# Fitting a small helical binder to Cmr5

A protein surface that mixes hydrocarbon with polar groups poses two problems at once. A binder must cover the nonpolar parts closely enough to exclude water, yet leave no buried amide or charge without a partner. The target here was the CRISPR type III-B/RAMP module-associated protein Cmr5 from Campylobacterota, and the starting design was a 78-residue minibinder.

Target sequence: MSKQIDTYIPLAIKAIEALNIANNDGEVAKQFNGYIASFGASMRQAGLLATVLFYANANSKAEKEREKVVTAIEKIIGCSIINNNRVEKSTRAKVENAAVALKLAIRTYKLV

Starting binder: SSFELKVLRELWEVIKGGETDLLKIFDVIKELAEGDDEEAFKFLAFVVFLVENGDEDLNPKKLSEDELIDAFEKFVSQ

The predicted pose of the binder on its target:
């Protein structure tokens, strides 16, 4: 697909491991795959800024696992998604590609 | 609804008081929504909509309380 997506896949694998999205047995919760899909749907429906704010302001354990989608994307793109209450156009494209790369990288793990 | 009006009034007070940090505004929204994620997201999306369209017509610091309520009702009817 995109060359940027291809570049991001190894970074996504590193993020999955660094954030303990995958356990020591190489397994990823099926619910996390659902969080990635919901992130993408929310971006289309409500926009990236609202979606990131919703995902990034976690208070419960379940919300903290969902927040890892944002943290992983930020590790992949190498910067914060939101700056001064905004998402720049160049960052939006990187986030979209990083989300695709993260979804593809998850496929290399066993979903439990 | 009377709940929605209560939330909008509180948001109006926070915004008119000068708060511009969306994360702090979202913390207020989450407290007011009392754990209802769907309601919290609806109000967050509205605030973000106002910020992203905050020219002369939709600047929340320039809206009266009644104009904010009307804008919200139009926003959710989409």
């Amino acid at each position: 697909m995109s060359k940027q997506i291809d570049t991001y896949i190894p970074l996504a694998i590193k993020a999955i491991e660094a954030l303990n999205i995958a356990n020591n047995d190489g397994e990823v919760a099926k619910q996390f795959n659902g969080y990635i899909a919901s992130f993408g749907a929310s971006m289309r429906q409500a926009g990236l800024l609202a979606t990131v704010l919703f995902y990034a302001n976690a208070n419960s354990k379940a919300e903290k696992e969902r927040e890892k989608v944002v943290t992983a994307i930020e590790k992949i793109i190498g910067c914060s998604i939101i700056n001064n209450n905004r998402v720049e156009k160049s960052t939006r494209a990187k986030v979209e590609n990083a989300a695709v790369a993260l979804k593809l990288a998850i496929r290399t793990y066993k979903l439990v | 609804s009377s709940f929605e009006l209560k939330v909008l009034r509180e948001l109006w007070e926070v915004i008119k008081g000068g708060e511009t940090d969306l994360l702090k505004i979202f913390d207020v929204i989450k407290e007011l929504a009392e754990g209802d994620d769907e309601e919290a997201f609806k109000f967050l999306a509205f605030v973000v909509f106002l910020v992203e369209n905050g020219d002369e017509d939709l600047n929340p610091k320039k809206l009266s309380e009644d104009e904010l309520i009307d804008a919200f009702e139009k926003f959710v009817s989409q």

All structures and binding outcomes below were computed, and none was measured. Each variant was made from the best design so far, called the working design, and compared with it. The starting design could not be placed reliably on the target.

## 1. Position 26

Leucine in place of Phe26, in the binder's second helix, had no predicted effect on binding. The swap exchanged an aromatic ring for a smaller, branched chain. Neither version docked convincingly, so there were no contacts to compare, and the starting design was kept.

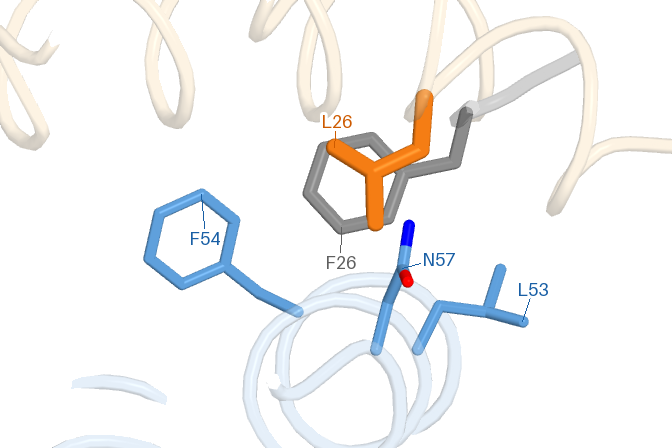
Leucine in place of Phe26 near target Leu53, Phe54 and Asn57, with the old side chain gray, the new one orange and target residues blue. Throughout, dashed lines are the polar contacts of just the one model drawn; the text goes by what most predictions agree on, which may be fewer bonds.

## 2. Position 22

With alanine in place of Leu22, the binder was modelled as a looser partner. Trimming this second-helix residue may have removed useful nonpolar surface, but both placements were too uncertain to tell. Leu22 stayed.

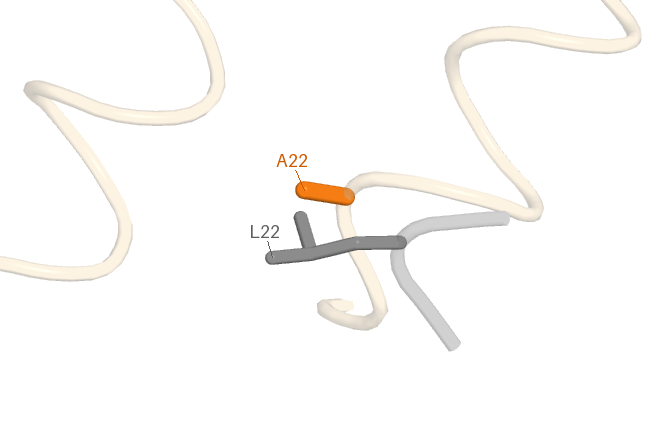
Alanine in place of Leu22, with the old binder laid onto the new pose and no target residue close enough to draw.

## 3. Positions 22 and 44

Threonine in place of Leu22, together with tyrosine in place of Leu44 in the third helix, compromised predicted affinity. Both swaps put a hydroxyl group where there had been only hydrocarbon. The binding mode remained unresolved, and neither swap could be blamed individually. Both were discarded.

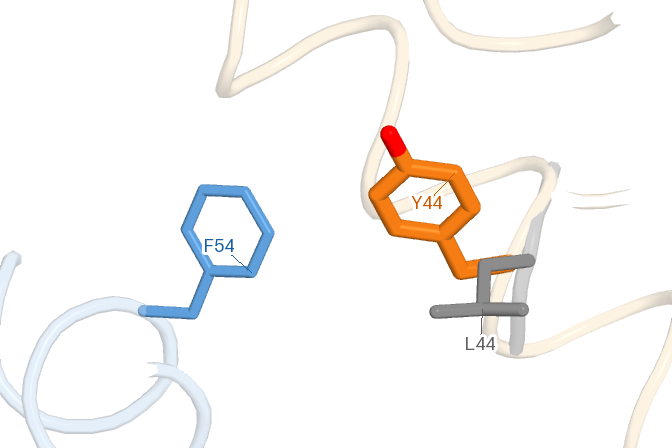
Tyrosine in place of Leu44 near target Phe54, with the old binder laid onto the new pose.

## 4. Positions 26 and 30

Tyrosine in place of Phe26 and proline in place of Lys30 were together predicted to weaken binding. Proline lacks the backbone hydrogen that a helix needs and may have distorted the second helix. Its effect could not be separated from the tyrosine's, no dependable complex emerged, and the pair was dropped.

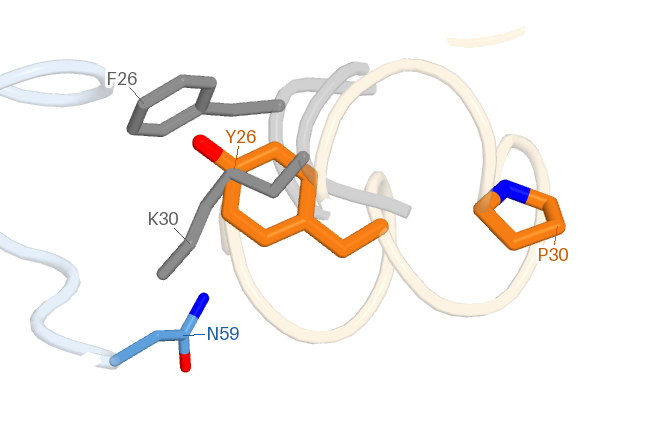
Tyrosine in place of Phe26 and proline in place of Lys30, with target Asn59 drawn and the old binder laid onto the new pose.

## 5. Position 30

Glutamate in place of Lys30 was predicted to reduce affinity relative to the working design. The swap reversed a charge on the second helix, but without a trustworthy placement the loss could not be traced to any contact. Lysine was retained.

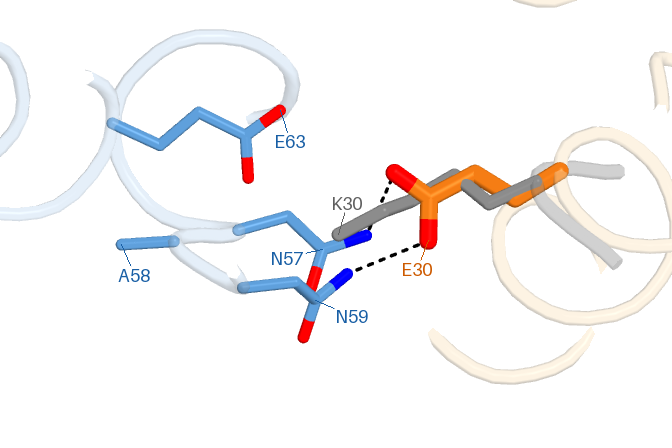
Glutamate in place of Lys30, with target Asn57, Ala58, Asn59 and Glu63.

## 6. Position 23

The variant with methionine in place of Leu23 looked like a better binder in the calculations. For the first time the complex was well defined, with Met23 of the second helix resting against target Leu53, Ala56 and Asn57. Methionine is longer and more flexible than leucine, which plausibly let it settle across these residues. This variant became the working design.

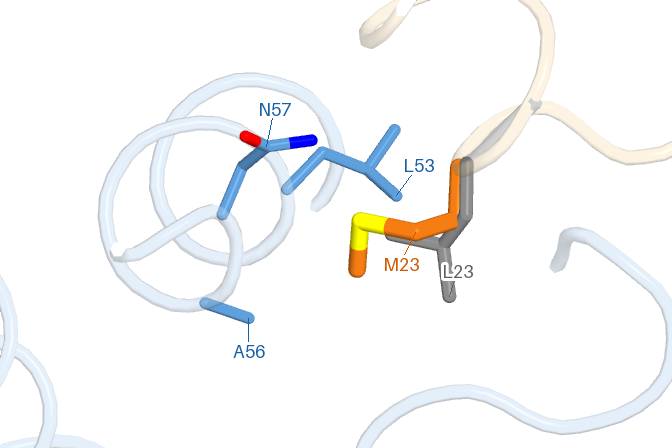
Methionine in place of Leu23, with target Leu53, Ala56 and Asn57.

## 7. Position 41

Isoleucine in place of Phe41 weakened predicted binding. From the third helix, the ring had covered target Ala46, Ala50 and Phe54, and with isoleucine the placement became uncertain. Small alanines leave room for a broad side chain, and isoleucine probably filled that room less well. Phe41 remained.

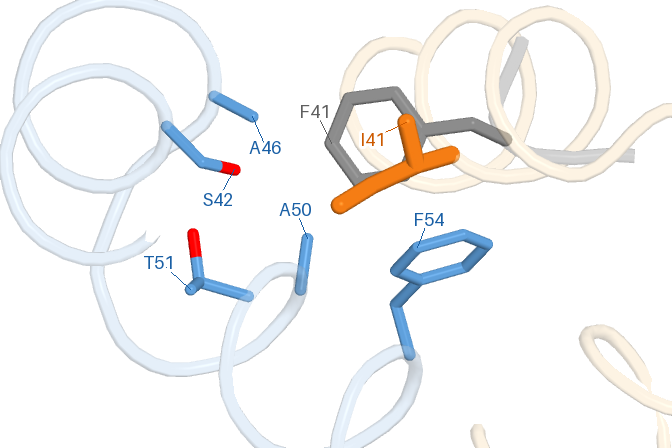
Isoleucine in place of Phe41, with target Ser42, Ala46, Ala50, Thr51 and Phe54.

## 8. Position 52

Tryptophan in place of Glu52 made the binder a far looser partner in the model. This third-helix glutamate had lain against target Leu49 and formed a salt bridge with target Arg92. The variant had no reliable binding mode, perhaps because tryptophan both removed the charge and added considerable bulk. It was set aside.

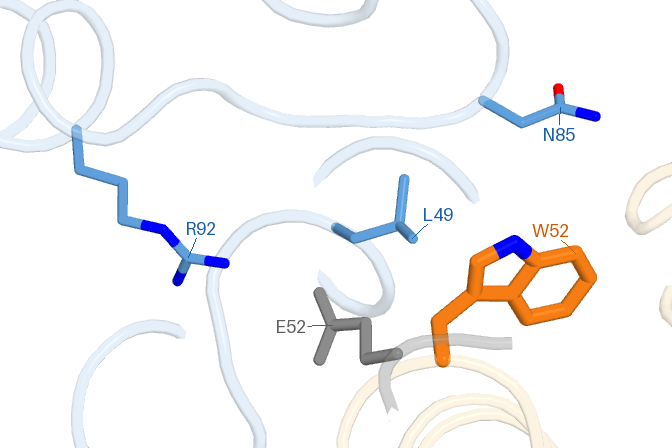
Tryptophan in place of Glu52, with target Leu49, Asn85 and Arg92.

## 9. Position 26

Leucine in place of Phe26, now alongside Met23, greatly boosted predicted affinity. Both side chains touched target Leu53, Phe54 and Asn57, so a change of partners did not explain the gain. Leucine may simply have fitted the space more comfortably.

The same swap had been neutral in variant 1, which suggested that its value depended on the interface established with Met23. Leu26 joined the working design.

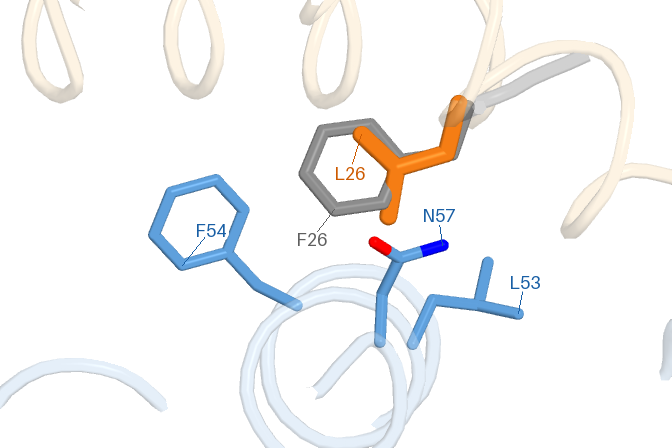
Leucine in place of Phe26, with target Leu53, Phe54 and Asn57.

## 10. Position 26

Threonine in place of Leu26 was predicted to weaken binding sharply. Threonine still touched target Asn57 but no longer reached Leu53 or Phe54. Binder Lys30 also lost a hydrogen bond to Asn57, instead contacting Phe54, bonding to its backbone and approaching the like-charged target Arg66. A short, polar side chain apparently could not cover the hydrophobic pair, and leucine was kept.

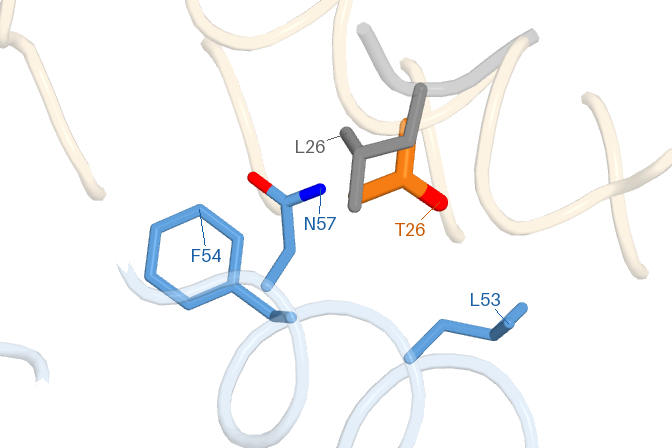
Threonine in place of Leu26, with target Leu53, Phe54 and Asn57.

## 11. Position 30

Phenylalanine in place of Lys30 was predicted to reduce affinity greatly. Lysine had hydrogen-bonded to both the side chain and backbone of target Asn57 and formed a salt bridge with target Glu63. The ring lay against target Phe54, Asn57, Asn59 and Ser60 but could make none of those bonds, and binder Leu26 lost touch with Phe54.

New hydrogen bonds, from binder Asp27 to target Asn59 and from binder Asp37 to the backbone of target Lys61, evidently did not compensate. Lys30 stayed, and its partners offered a likely reason why glutamate had also fared poorly.

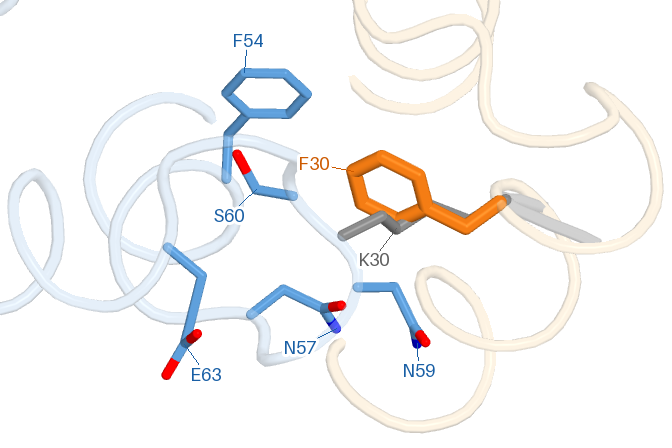
Phenylalanine in place of Lys30, with target Phe54, Asn57, Asn59, Ser60 and Glu63.

## 12. Position 27

With valine in place of Asp27, the design looked like a much worse binder in the calculations. This second-helix aspartate had hydrogen-bonded to target Asn57. Valine has no polar group to offer an amide, which may explain why the complex lost definition. The swap was rejected.

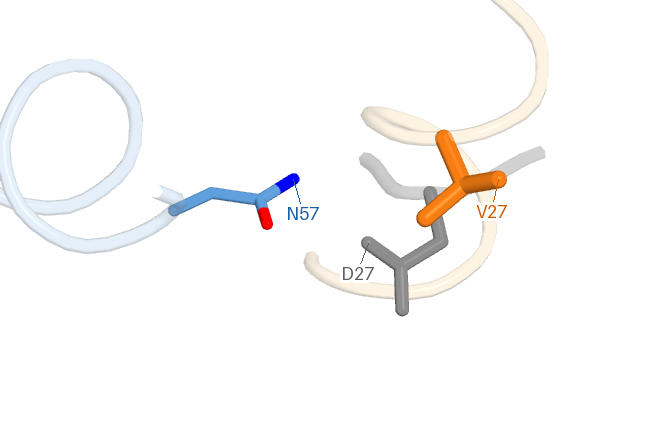
Valine in place of Asp27, with target Asn57.

## 13. Positions 44 and 48

Alanines in place of Leu44 and Val48 severely weakened predicted binding. On the third helix, Leu44 had met target Ala50, Leu53 and Phe54, while Val48 had met Leu49 and Ala50. The variant no longer docked reliably, presumably because too much nonpolar surface was gone, although each swap's share was unknown. Both original residues were kept.

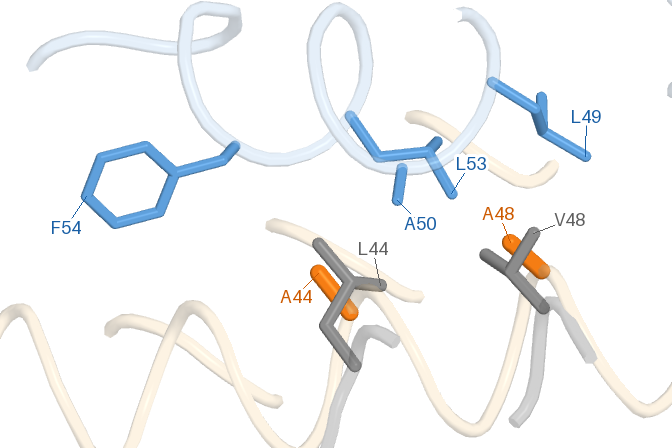
Alanines in place of Leu44 and Val48, with target Leu49, Ala50, Leu53 and Phe54.

## 14. Positions 43 and 61

With isoleucine in place of Phe43 and alanine in place of Lys61, the binder was modelled as a tighter partner. Neither position, the first in the third helix and the second in a binder loop, touched the target consistently before or after. The contacts therefore did not explain the gain, and neither swap could be credited alone. Both entered the working design.

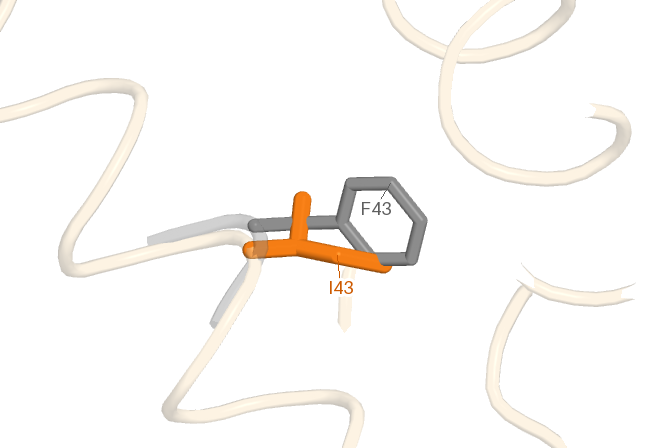
Isoleucine in place of Phe43, with no target residue close enough to draw.

## 15. Position 37

Glutamate in place of Asp37 left predicted affinity essentially unchanged. Both versions of this third-helix residue leaned on target Phe54 and sat near the like-charged Glu63. The longer glutamate added a salt bridge to target Arg66, but such bridges often gain little when they compete with water. Aspartate was retained.

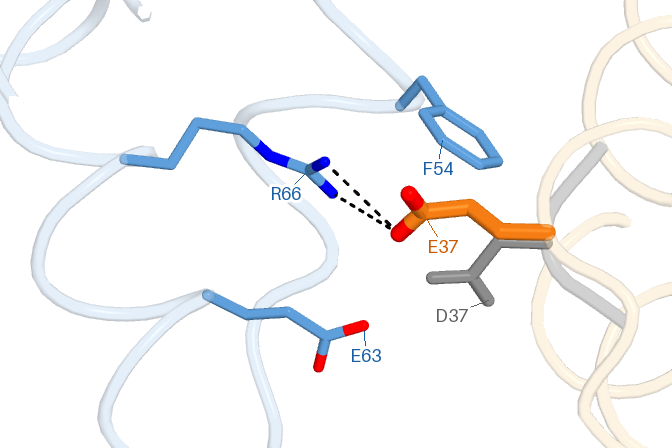
Glutamate in place of Asp37, with target Phe54, Glu63 and Arg66.

## 16. Positions 45 and 48

Leucine in place of Ala45 and phenylalanine in place of Val48 were together predicted to weaken binding greatly. Ala45 had just grazed target Ala46 and Ala50, and Val48 had rested on Leu49 and Ala50. With both enlarged, the placement became unreliable. One or both probably crowded the third helix away from the target, and the pair was discarded.

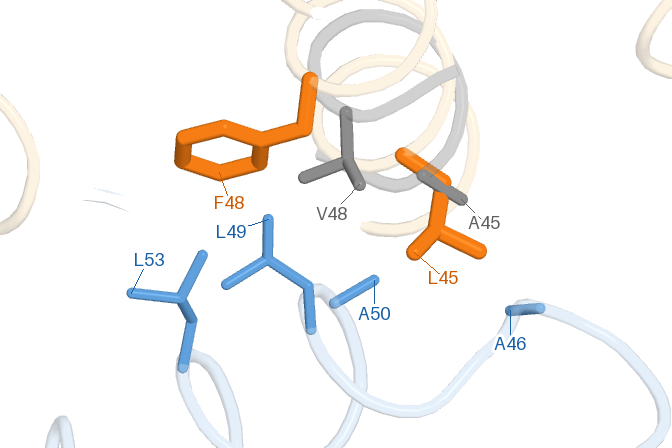
Leucine in place of Ala45 and phenylalanine in place of Val48, with target Ala46, Leu49, Ala50 and Leu53 and the variant laid onto the earlier design's pose.

## 17. Position 34

Glycine in place of Glu34 was predicted to reduce affinity greatly. This binder loop position made no lasting target contact in either form, yet the backbone hydrogen bond from binder Leu22 to target Asn85 disappeared. Glycine may have loosened the link between the second and third helices, though the contacts alone did not establish that. Glu34 stayed.

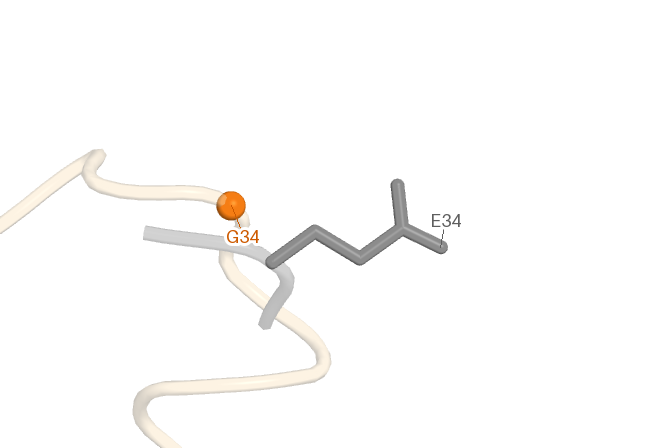
Glycine in place of Glu34, with no target residue close enough to draw.

## What the target wants from a binder

The best design was variant 14, carrying Met23, Leu26, Ile43 and Ala61. It had a well-defined modelled interface and was predicted to bind far better than the start.

Final binder: SSFELKVLRELWEVIKGGETDLMKILDVIKELAEGDDEEAFKILAFVVFLVENGDEDLNPAKLSEDELIDAFEKFVSQ

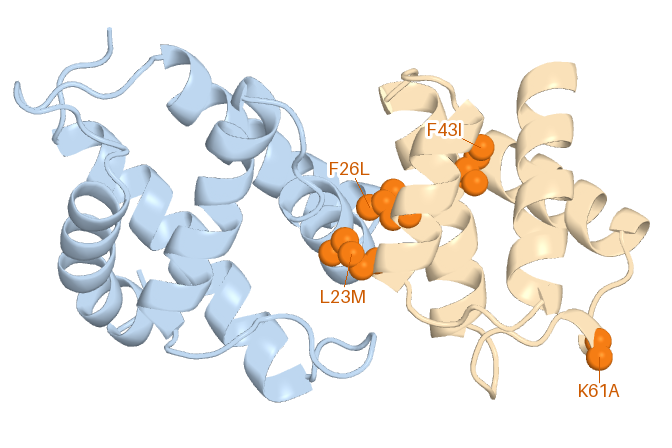
The whole final complex, with the target pale blue, the binder pale orange and the side chains that differ from the start as orange spheres.

The predictions favored close nonpolar coverage of target Ala46, Leu49, Ala50, Leu53 and Phe54. The binder's second helix supplied Leu22, a flexible Met23 and a medium-sized Leu26. Its third helix supplied the broad ring of Phe41, with Leu44 and Val48 beside a small Ala45. Shrinking 44 and 48 together fared badly, as did enlarging 45 and 48 together.

Around this patch, the predictions favored polar partners: Asp27 for target Asn57, and Lys30 for both Asn57 and Glu63. The backbones of binder Thr20 and Leu22 bonded to target Asn85. Glutamate was preferred to tryptophan at 52, where it touched target Leu49, although its salt bridge to Arg92 was not seen in the final model.

The swaps to avoid, on these predictions, were hydrophobic replacements at 27, 30 or 52, a charge reversal at 30, a short polar residue at 26, and glycine at loop position 34.